# Residue replacements in a nanobody against a putative viral RNA binding domain protein

The target is a putative RNA binding domain protein from a viral metagenome.

Target sequence: MPEKKVIPMFEVASSNIKAIGYHPGSLTLRIQFKAGGTYDYVGVAPAIFSAVMNSDSQGRFFFTKIKGKYECTKREDL

Starting nanobody, numbered sequentially: QVQLQESGGGLVQAGGSLRLSCAASGSIVSRYPVTWYRQAPGKQREWVATMLPSGRIVYASSVEGRFTLSRDNAKNTVYLQMNSLKPEDTAVYYCNLDTGYVYYWGQGTQVTVSS

Structure prediction before any mutation:
Amino acid sequence: MPEKKVIPMFEVASSNIKAIGYHPGSLTLRIQFKAGGTYDYVGVAPAIFSAVMNSDSQGRFFFTKIKGKYECTKREDL
Amino acid sequence: QVQLQESGGGLVQAGGSLRLSCAASGSIVSRYPVTWYRQAPGKQREWVATMLPSGRIVYASSVEGRFTLSRDNAKNTVYLQMNSLKPEDTAVYYCNLDTGYVYYWGQGTQVTVSS
């Protein structure tokens, strides 16, 4: 039986990002953008998820600390 | 509807090598992230390495430099080459295919590394 994958998504107050979620068992950070598109970033430690969620600006944190630092895949099936 | 079958596990002396295979029942290993996990007795399942549809690969720091992922799309198979094995690598190794909402898992293959 396939296993349902549940990644809770939390809406954030950002001009570019709609929601952020994290799956600790796979070290996956999921980002849903307001312009559309959902992306999974792999190999992301839990501390990075805590930091982005606690940051003053999730958009700036993403751009400066996550984008280009972690490999990602677009989730076209979401 | 998707079935994954791991193979290639076994008993090996420390410093040795094994190659694990994860064969899929369909032509899907290049469409979705494929991940190896491992689980030792009494421990939580540990992420080992992921191959993304793009062909890019990410490794856990504990295995980087020793393990290598590859795939053969014609055979619908992902391989994990494990070199310089340590007793700490002893675990059941699971293959996982991630469609975004659903995980498909293999049954696992045992790897035992003796000192």

All structures and binding outcomes here are computational predictions, and none comes from an assay.

## Proline 33 to glutamate

Replacing proline 33 with glutamate in the nanobody's CDR1 leaves predicted binding about the same. Neither design has a reliably modelled position on the target, so contacts cannot be compared. The starting design is kept.

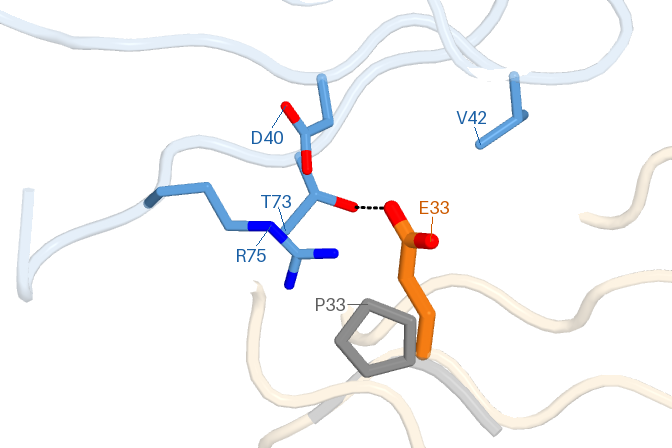
Proline 33 (gray) to glutamate (orange), with target Asp40, Val42, Thr73 and Arg75 (blue). These views use one predicted model apiece and draw its polar contacts as dashes; the text goes by what most predictions agree on, which may be fewer bonds.

## Valine 58 to threonine

Changing valine 58 to threonine in CDR2 ranks level with the start and is not kept. The side chains are similar in shape, but the binding geometry remains uncertain.

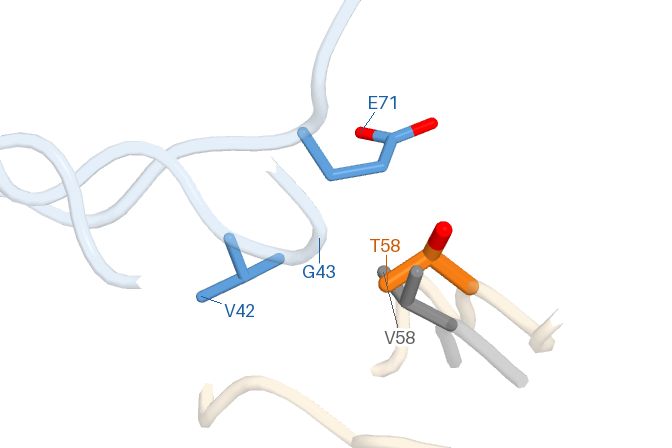
Valine 58 to threonine, with target Val42, Gly43 and Glu71.

## Threonine 99 to asparagine

Computed binding goes down when threonine 99 in CDR3 becomes asparagine. No dependable contacts are available to explain the loss.

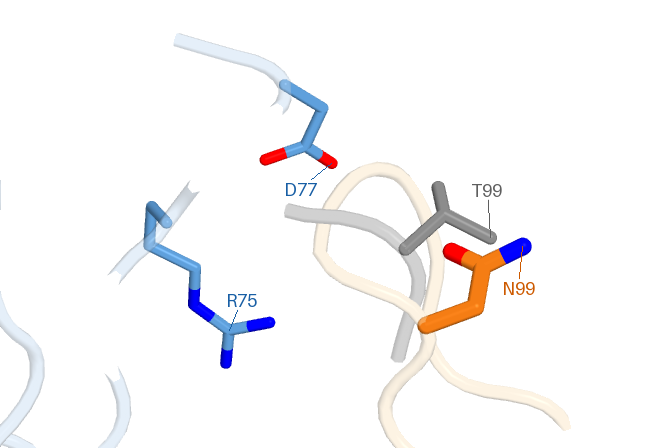
Threonine 99 to asparagine, with target Arg75 and Asp77.

## Valine 58 to histidine

Valine 58 to histidine is expected to reduce affinity. Histidine is larger and more polar, but without a settled complex the cause is unknown.

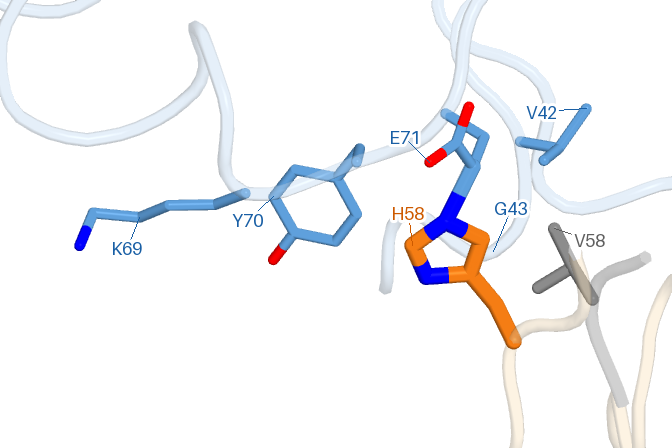
Valine 58 to histidine, with target Val42, Lys69, Tyr70 and Glu71.

## Proline 53 to leucine and arginine 56 to histidine

Together, these CDR2 replacements rank lower than the start. The variant docks ambiguously, and the round cannot separate their effects.

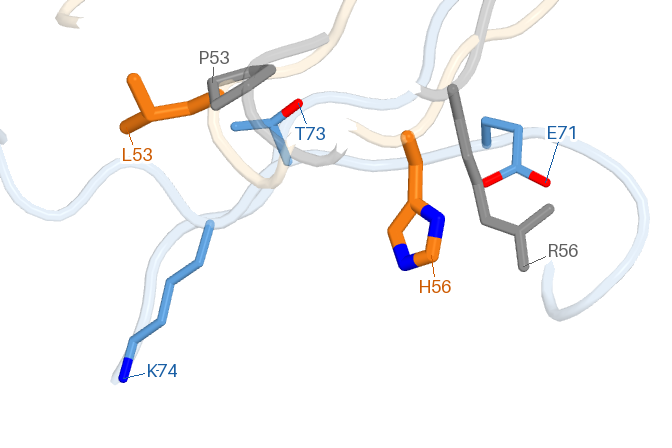
Proline 53 to leucine and arginine 56 to histidine, with target Glu71, Thr73 and Lys74.

## Valine 58 to methionine

Valine 58 to methionine brings a predicted loss, again with no trustworthy interface to interpret. The start remains the best design so far.

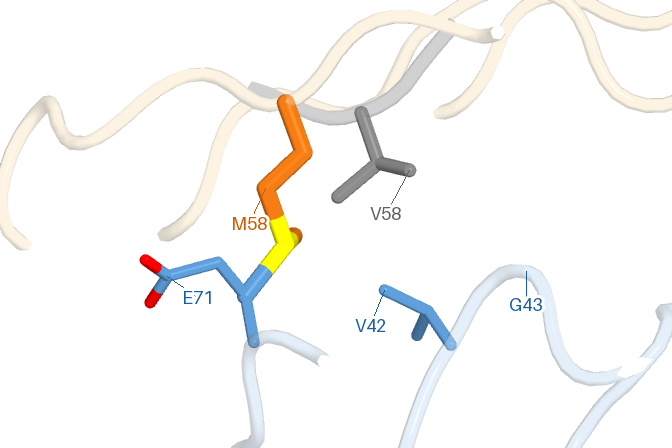
Valine 58 to methionine, with target Val42, Gly43 and Glu71.

## Tyrosine 101 to leucine

Predicted binding is stronger with tyrosine 101 changed to leucine, and this CDR3 replacement is carried forward. The nanobody now adopts a well-defined position. Its Leu101 forms a backbone-to-backbone hydrogen bond with target Lys5 and rests against target Leu78. Nonpolar contact between the two leucines may help seat the loop.

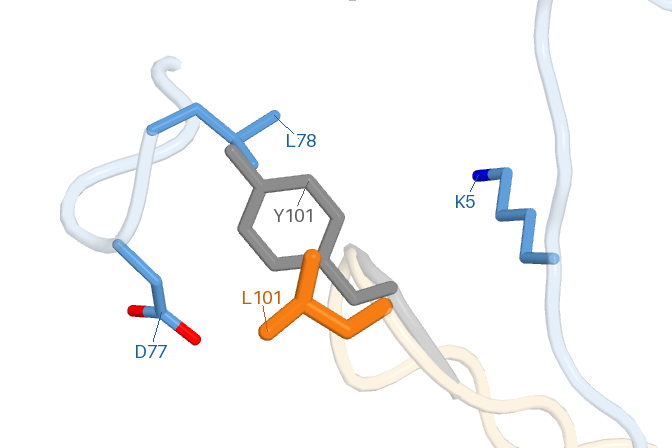
Tyrosine 101 to leucine, with target Lys5, Asp77 and Leu78.

## Leucine 101 to phenylalanine and valine 102 to alanine

This CDR3 pair causes a large predicted loss and is discarded. Previously, Leu101 meets target Lys5 and Leu78, while Val102 lies against target Pro2 and Glu3. Afterwards, the nanobody cannot be placed reliably. Alanine may offer too little surface, or phenylalanine may fit poorly, but neither is tested alone.

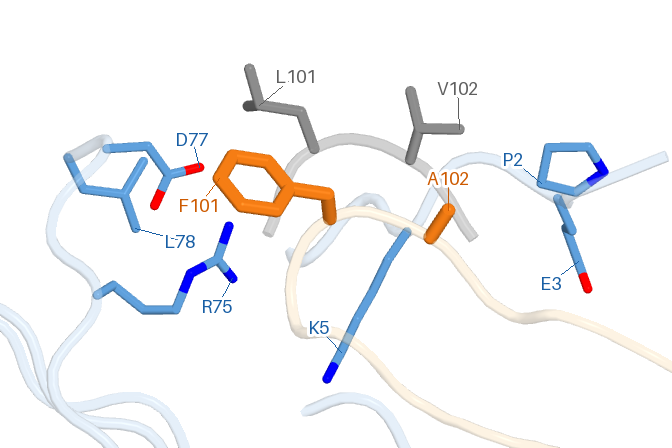
Leucine 101 to phenylalanine and valine 102 to alanine, with target Pro2, Glu3, Lys5 and Leu78.

## Valine 102 to tyrosine

Valine 102 to tyrosine is expected to enhance affinity and joins Leu101 in the best design so far. Valine contacts target Pro2 and Glu3, whereas tyrosine contacts Pro2 and Lys4. Its broad ring plausibly suits the proline ring and the hydrocarbon portion of lysine.

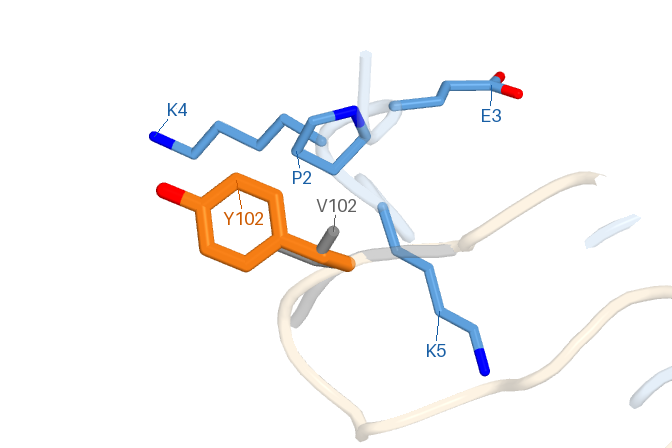
Valine 102 to tyrosine, with target Pro2, Glu3, Lys4 and Lys5.

## Proline 33 to asparagine

Proline 33 to asparagine ranks lower and is dropped. Proline leans on target Arg75, while asparagine instead touches and hydrogen-bonds to target Thr73. Nanobody Gly100 switches its backbone hydrogen bond from target Asp77 to Arg30, and nanobody Leu52 leaves target Val42. The new polar bond apparently fails to repay the lost packing.

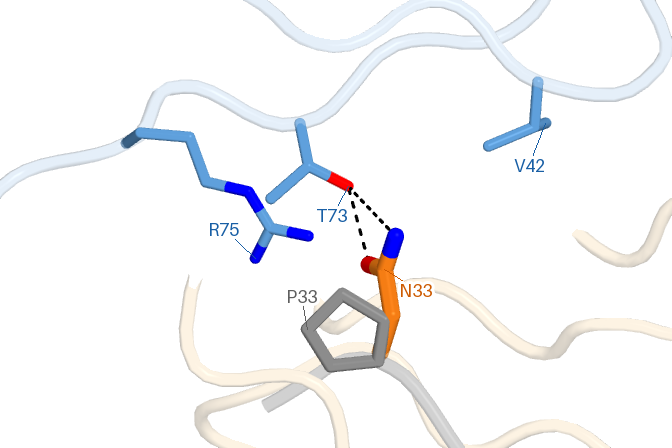
Proline 33 to asparagine, with target Val42, Thr73 and Arg75.

## Glycine 100 to glutamate

Predicted binding is weaker when glycine 100 in CDR3 becomes glutamate, so glycine stays. Its backbone hydrogen bond to target Asp77 gives way to glancing contact with Lys5 and Arg75, and the nanobody shifts. Nanobody Tyr37 and Tyr103 gain interactions with target Ser26, and the Thr99 backbone bonds to target Lys5. However, nanobody Pro33 loses target Arg75, and Leu52 loses target Cys72 and Thr73. The loop may be unable to accommodate glutamate without moving.

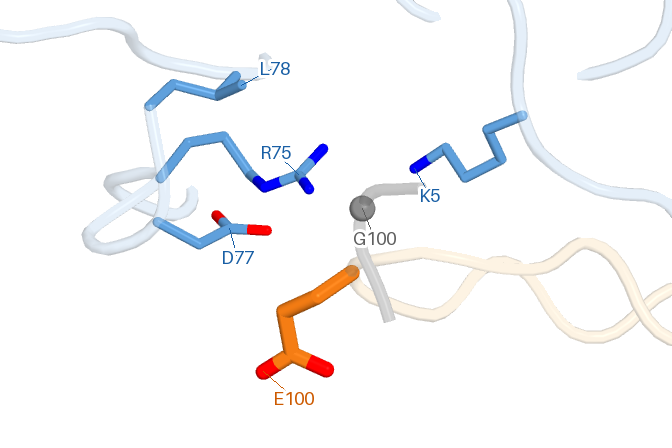
Glycine 100 to glutamate, with target Lys5, Arg75, Asp77 and Leu78.

## Isoleucine 57 to threonine and threonine 99 to aspartate

Computed binding goes down sharply with this pair, which is rejected. Beforehand, Ile57 in CDR2 has no consistent target contact, and Thr99 only grazes target Arg75 and Asp77. The variant has no well-defined binding mode, which the loss of such sparse contacts does not explain.

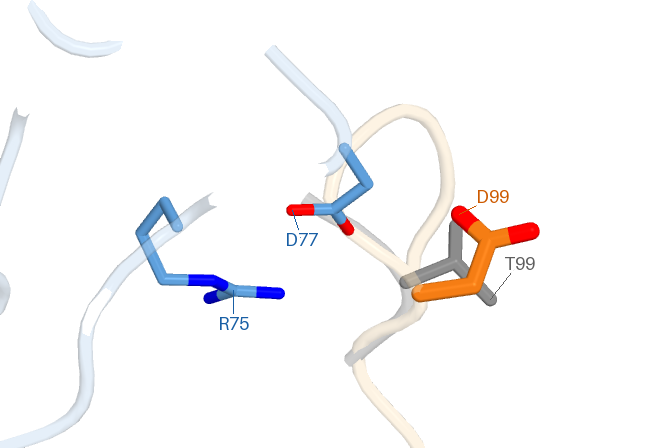
Threonine 99 to aspartate, overlaid on the earlier design's pose, with target Arg75 and Asp77.

## Threonine 99 to aspartate

Alone, threonine 99 to aspartate also ranks far lower, so it is sufficient to account for the preceding loss. Threonine's light contact with target Arg75 and Asp77 again gives way to an uncertain complex. Repulsion from Asp77 may contribute, but neutral asparagine is also unfavorable in the starting design, suggesting that threonine's branched shape matters too. Threonine stays.

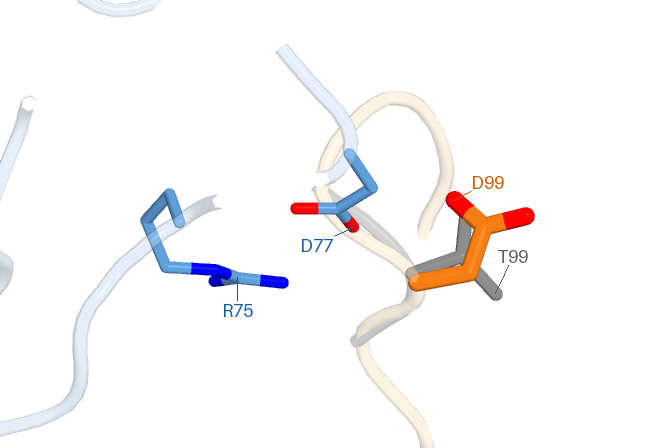
Threonine 99 to aspartate alone, overlaid on the earlier design's pose, with target Arg75 and Asp77.

## Proline 33 to tryptophan and leucine 101 to tryptophan

The two tryptophan replacements give a large predicted gain and are both carried forward. Where Pro33 touches only target Arg75, Trp33 spreads across Thr28, Asp40, Tyr41, Val42, Thr73 and Arg75, and hydrogen-bonds to Thr73. Trp101 keeps the backbone bond with target Lys5, trades contact with Leu78 for Arg30, and hydrogen-bonds to the Glu76 backbone. Tryptophan combines a wide ring with a hydrogen-bond donor, which probably suits these partly polar surfaces.

Elsewhere, nanobody Trp47 and Thr50 reach target Val42 and nanobody Pro53 reaches target Thr73, while Leu52 gives up both partners. Nanobody Asp98 also no longer sits near the like-charged target Asp40. Neither tryptophan can be credited separately.

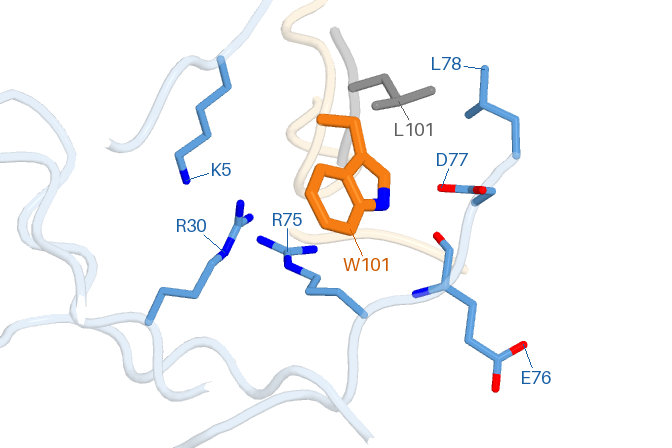
Leucine 101 to tryptophan, with target Lys5, Arg30, Glu76 and Leu78.

## Tyrosine 103 to lysine and tyrosine 104 to lysine

Changing both CDR3 tyrosines to lysine is expected to reduce affinity greatly, and the pair is not kept. Tyr103 pairs its backbone with that of target Glu3, lies against Glu3, Lys5 and His23, and hydrogen-bonds to His23 and Ser26. Tyr104 covers target Pro2. With the lysines, no convincing complex emerges. Lost aromatic packing and added positive charge near target Lys4 and Lys5 are plausible causes.

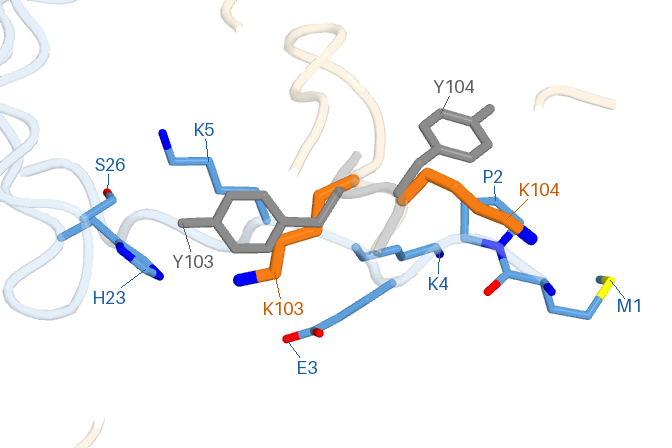
Tyrosines 103 and 104 to lysine, overlaid on the earlier design's pose, with target Pro2, Glu3, Lys5, His23 and Ser26.

## Aspartate 98 to arginine and threonine 99 to glutamate

Predicted binding is far weaker with these CDR3 replacements, and both are discarded. Asp98 forms salt bridges with target Lys5 and Arg75 and a backbone hydrogen bond to Arg75, which Thr99 merely brushes. The variant's placement is unresolved. Arginine probably turns attraction into repulsion, although glutamate may also contribute, given the other losses at position 99.

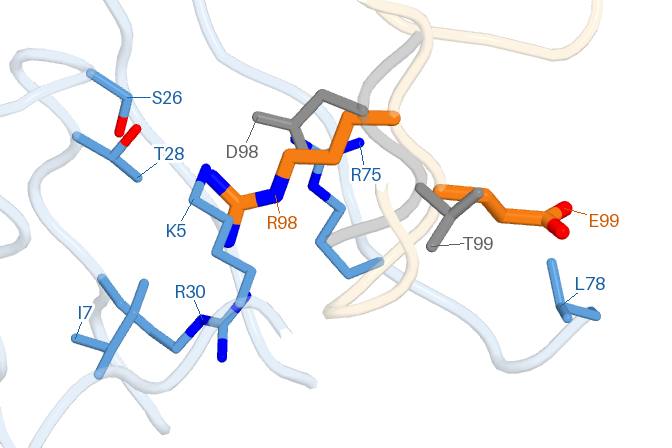
Aspartate 98 to arginine and threonine 99 to glutamate, overlaid on the earlier design's pose, with target Lys5, Arg30 and Arg75.

## Proline 53 to alanine

Proline 53 to alanine in CDR2 ranks lower than the best design so far, so proline stays. Proline rests on target Thr73, whereas alanine makes no persistent contact, and nanobody Trp33 also loses target Tyr41. The rigid ring may both supply contact surface and help position its neighbors.

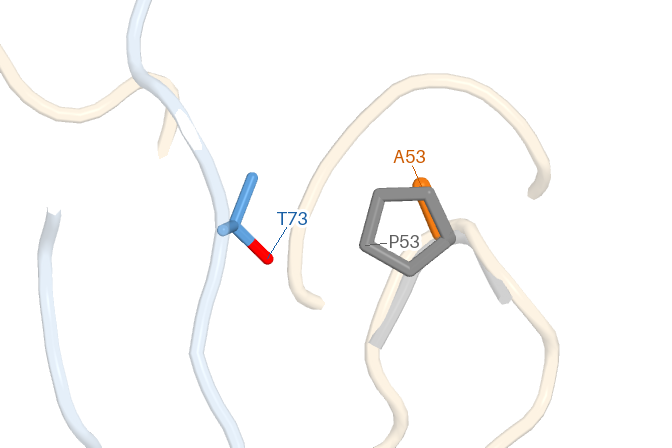
Proline 53 to alanine, with target Thr73.

## The resulting design and what the predictions favor

The best design overall carries proline 33 to tryptophan, tyrosine 101 to tryptophan and valine 102 to tyrosine. Its predicted binding is far stronger than that of the start, and its interface is modelled with confidence.

Final nanobody: QVQLQESGGGLVQAGGSLRLSCAASGSIVSRYWVTWYRQAPGKQREWVATMLPSGRIVYASSVEGRFTLSRDNAKNTVYLQMNSLKPEDTAVYYCNLDTGWYYYWGQGTQVTVSS

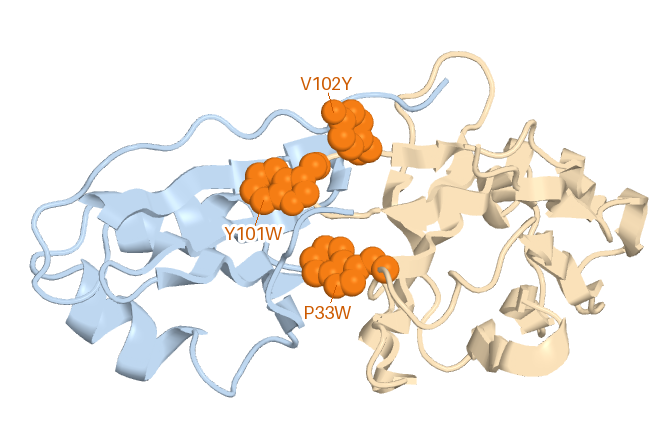
The final complex, with the target pale blue, the nanobody pale orange and side chains that differ from the start as orange spheres.

The predictions favor large aromatic side chains that can also hydrogen-bond at nanobody positions 33 and 101, tested as a pair. Trp33 covers the target strands around Val42 and Thr73, and Trp101 lies against target Arg30. Nanobody Trp47, Thr50 and Val58 surround target Val42, while Leu52 and Pro53 follow target residues 71 to 73. Nanobody Arg56 adds a salt bridge to target Glu71.

Along the target's N-terminal segment, the favored arrangement has tyrosines at nanobody positions 102 to 104, with backbone hydrogen bonds from positions 101 and 103. An acidic residue at position 98 bridges target Lys5 and Arg75, followed by threonine and glycine at 99 and 100.

The predictions disfavor asparagine or aspartate at 99, glutamate at 100, asparagine at 33, alanine at 53 and, in the starting design, histidine or methionine at 58. Paired replacements that put positive charge in place of Asp98, or of Tyr103 and Tyr104, are strongly disfavored as well.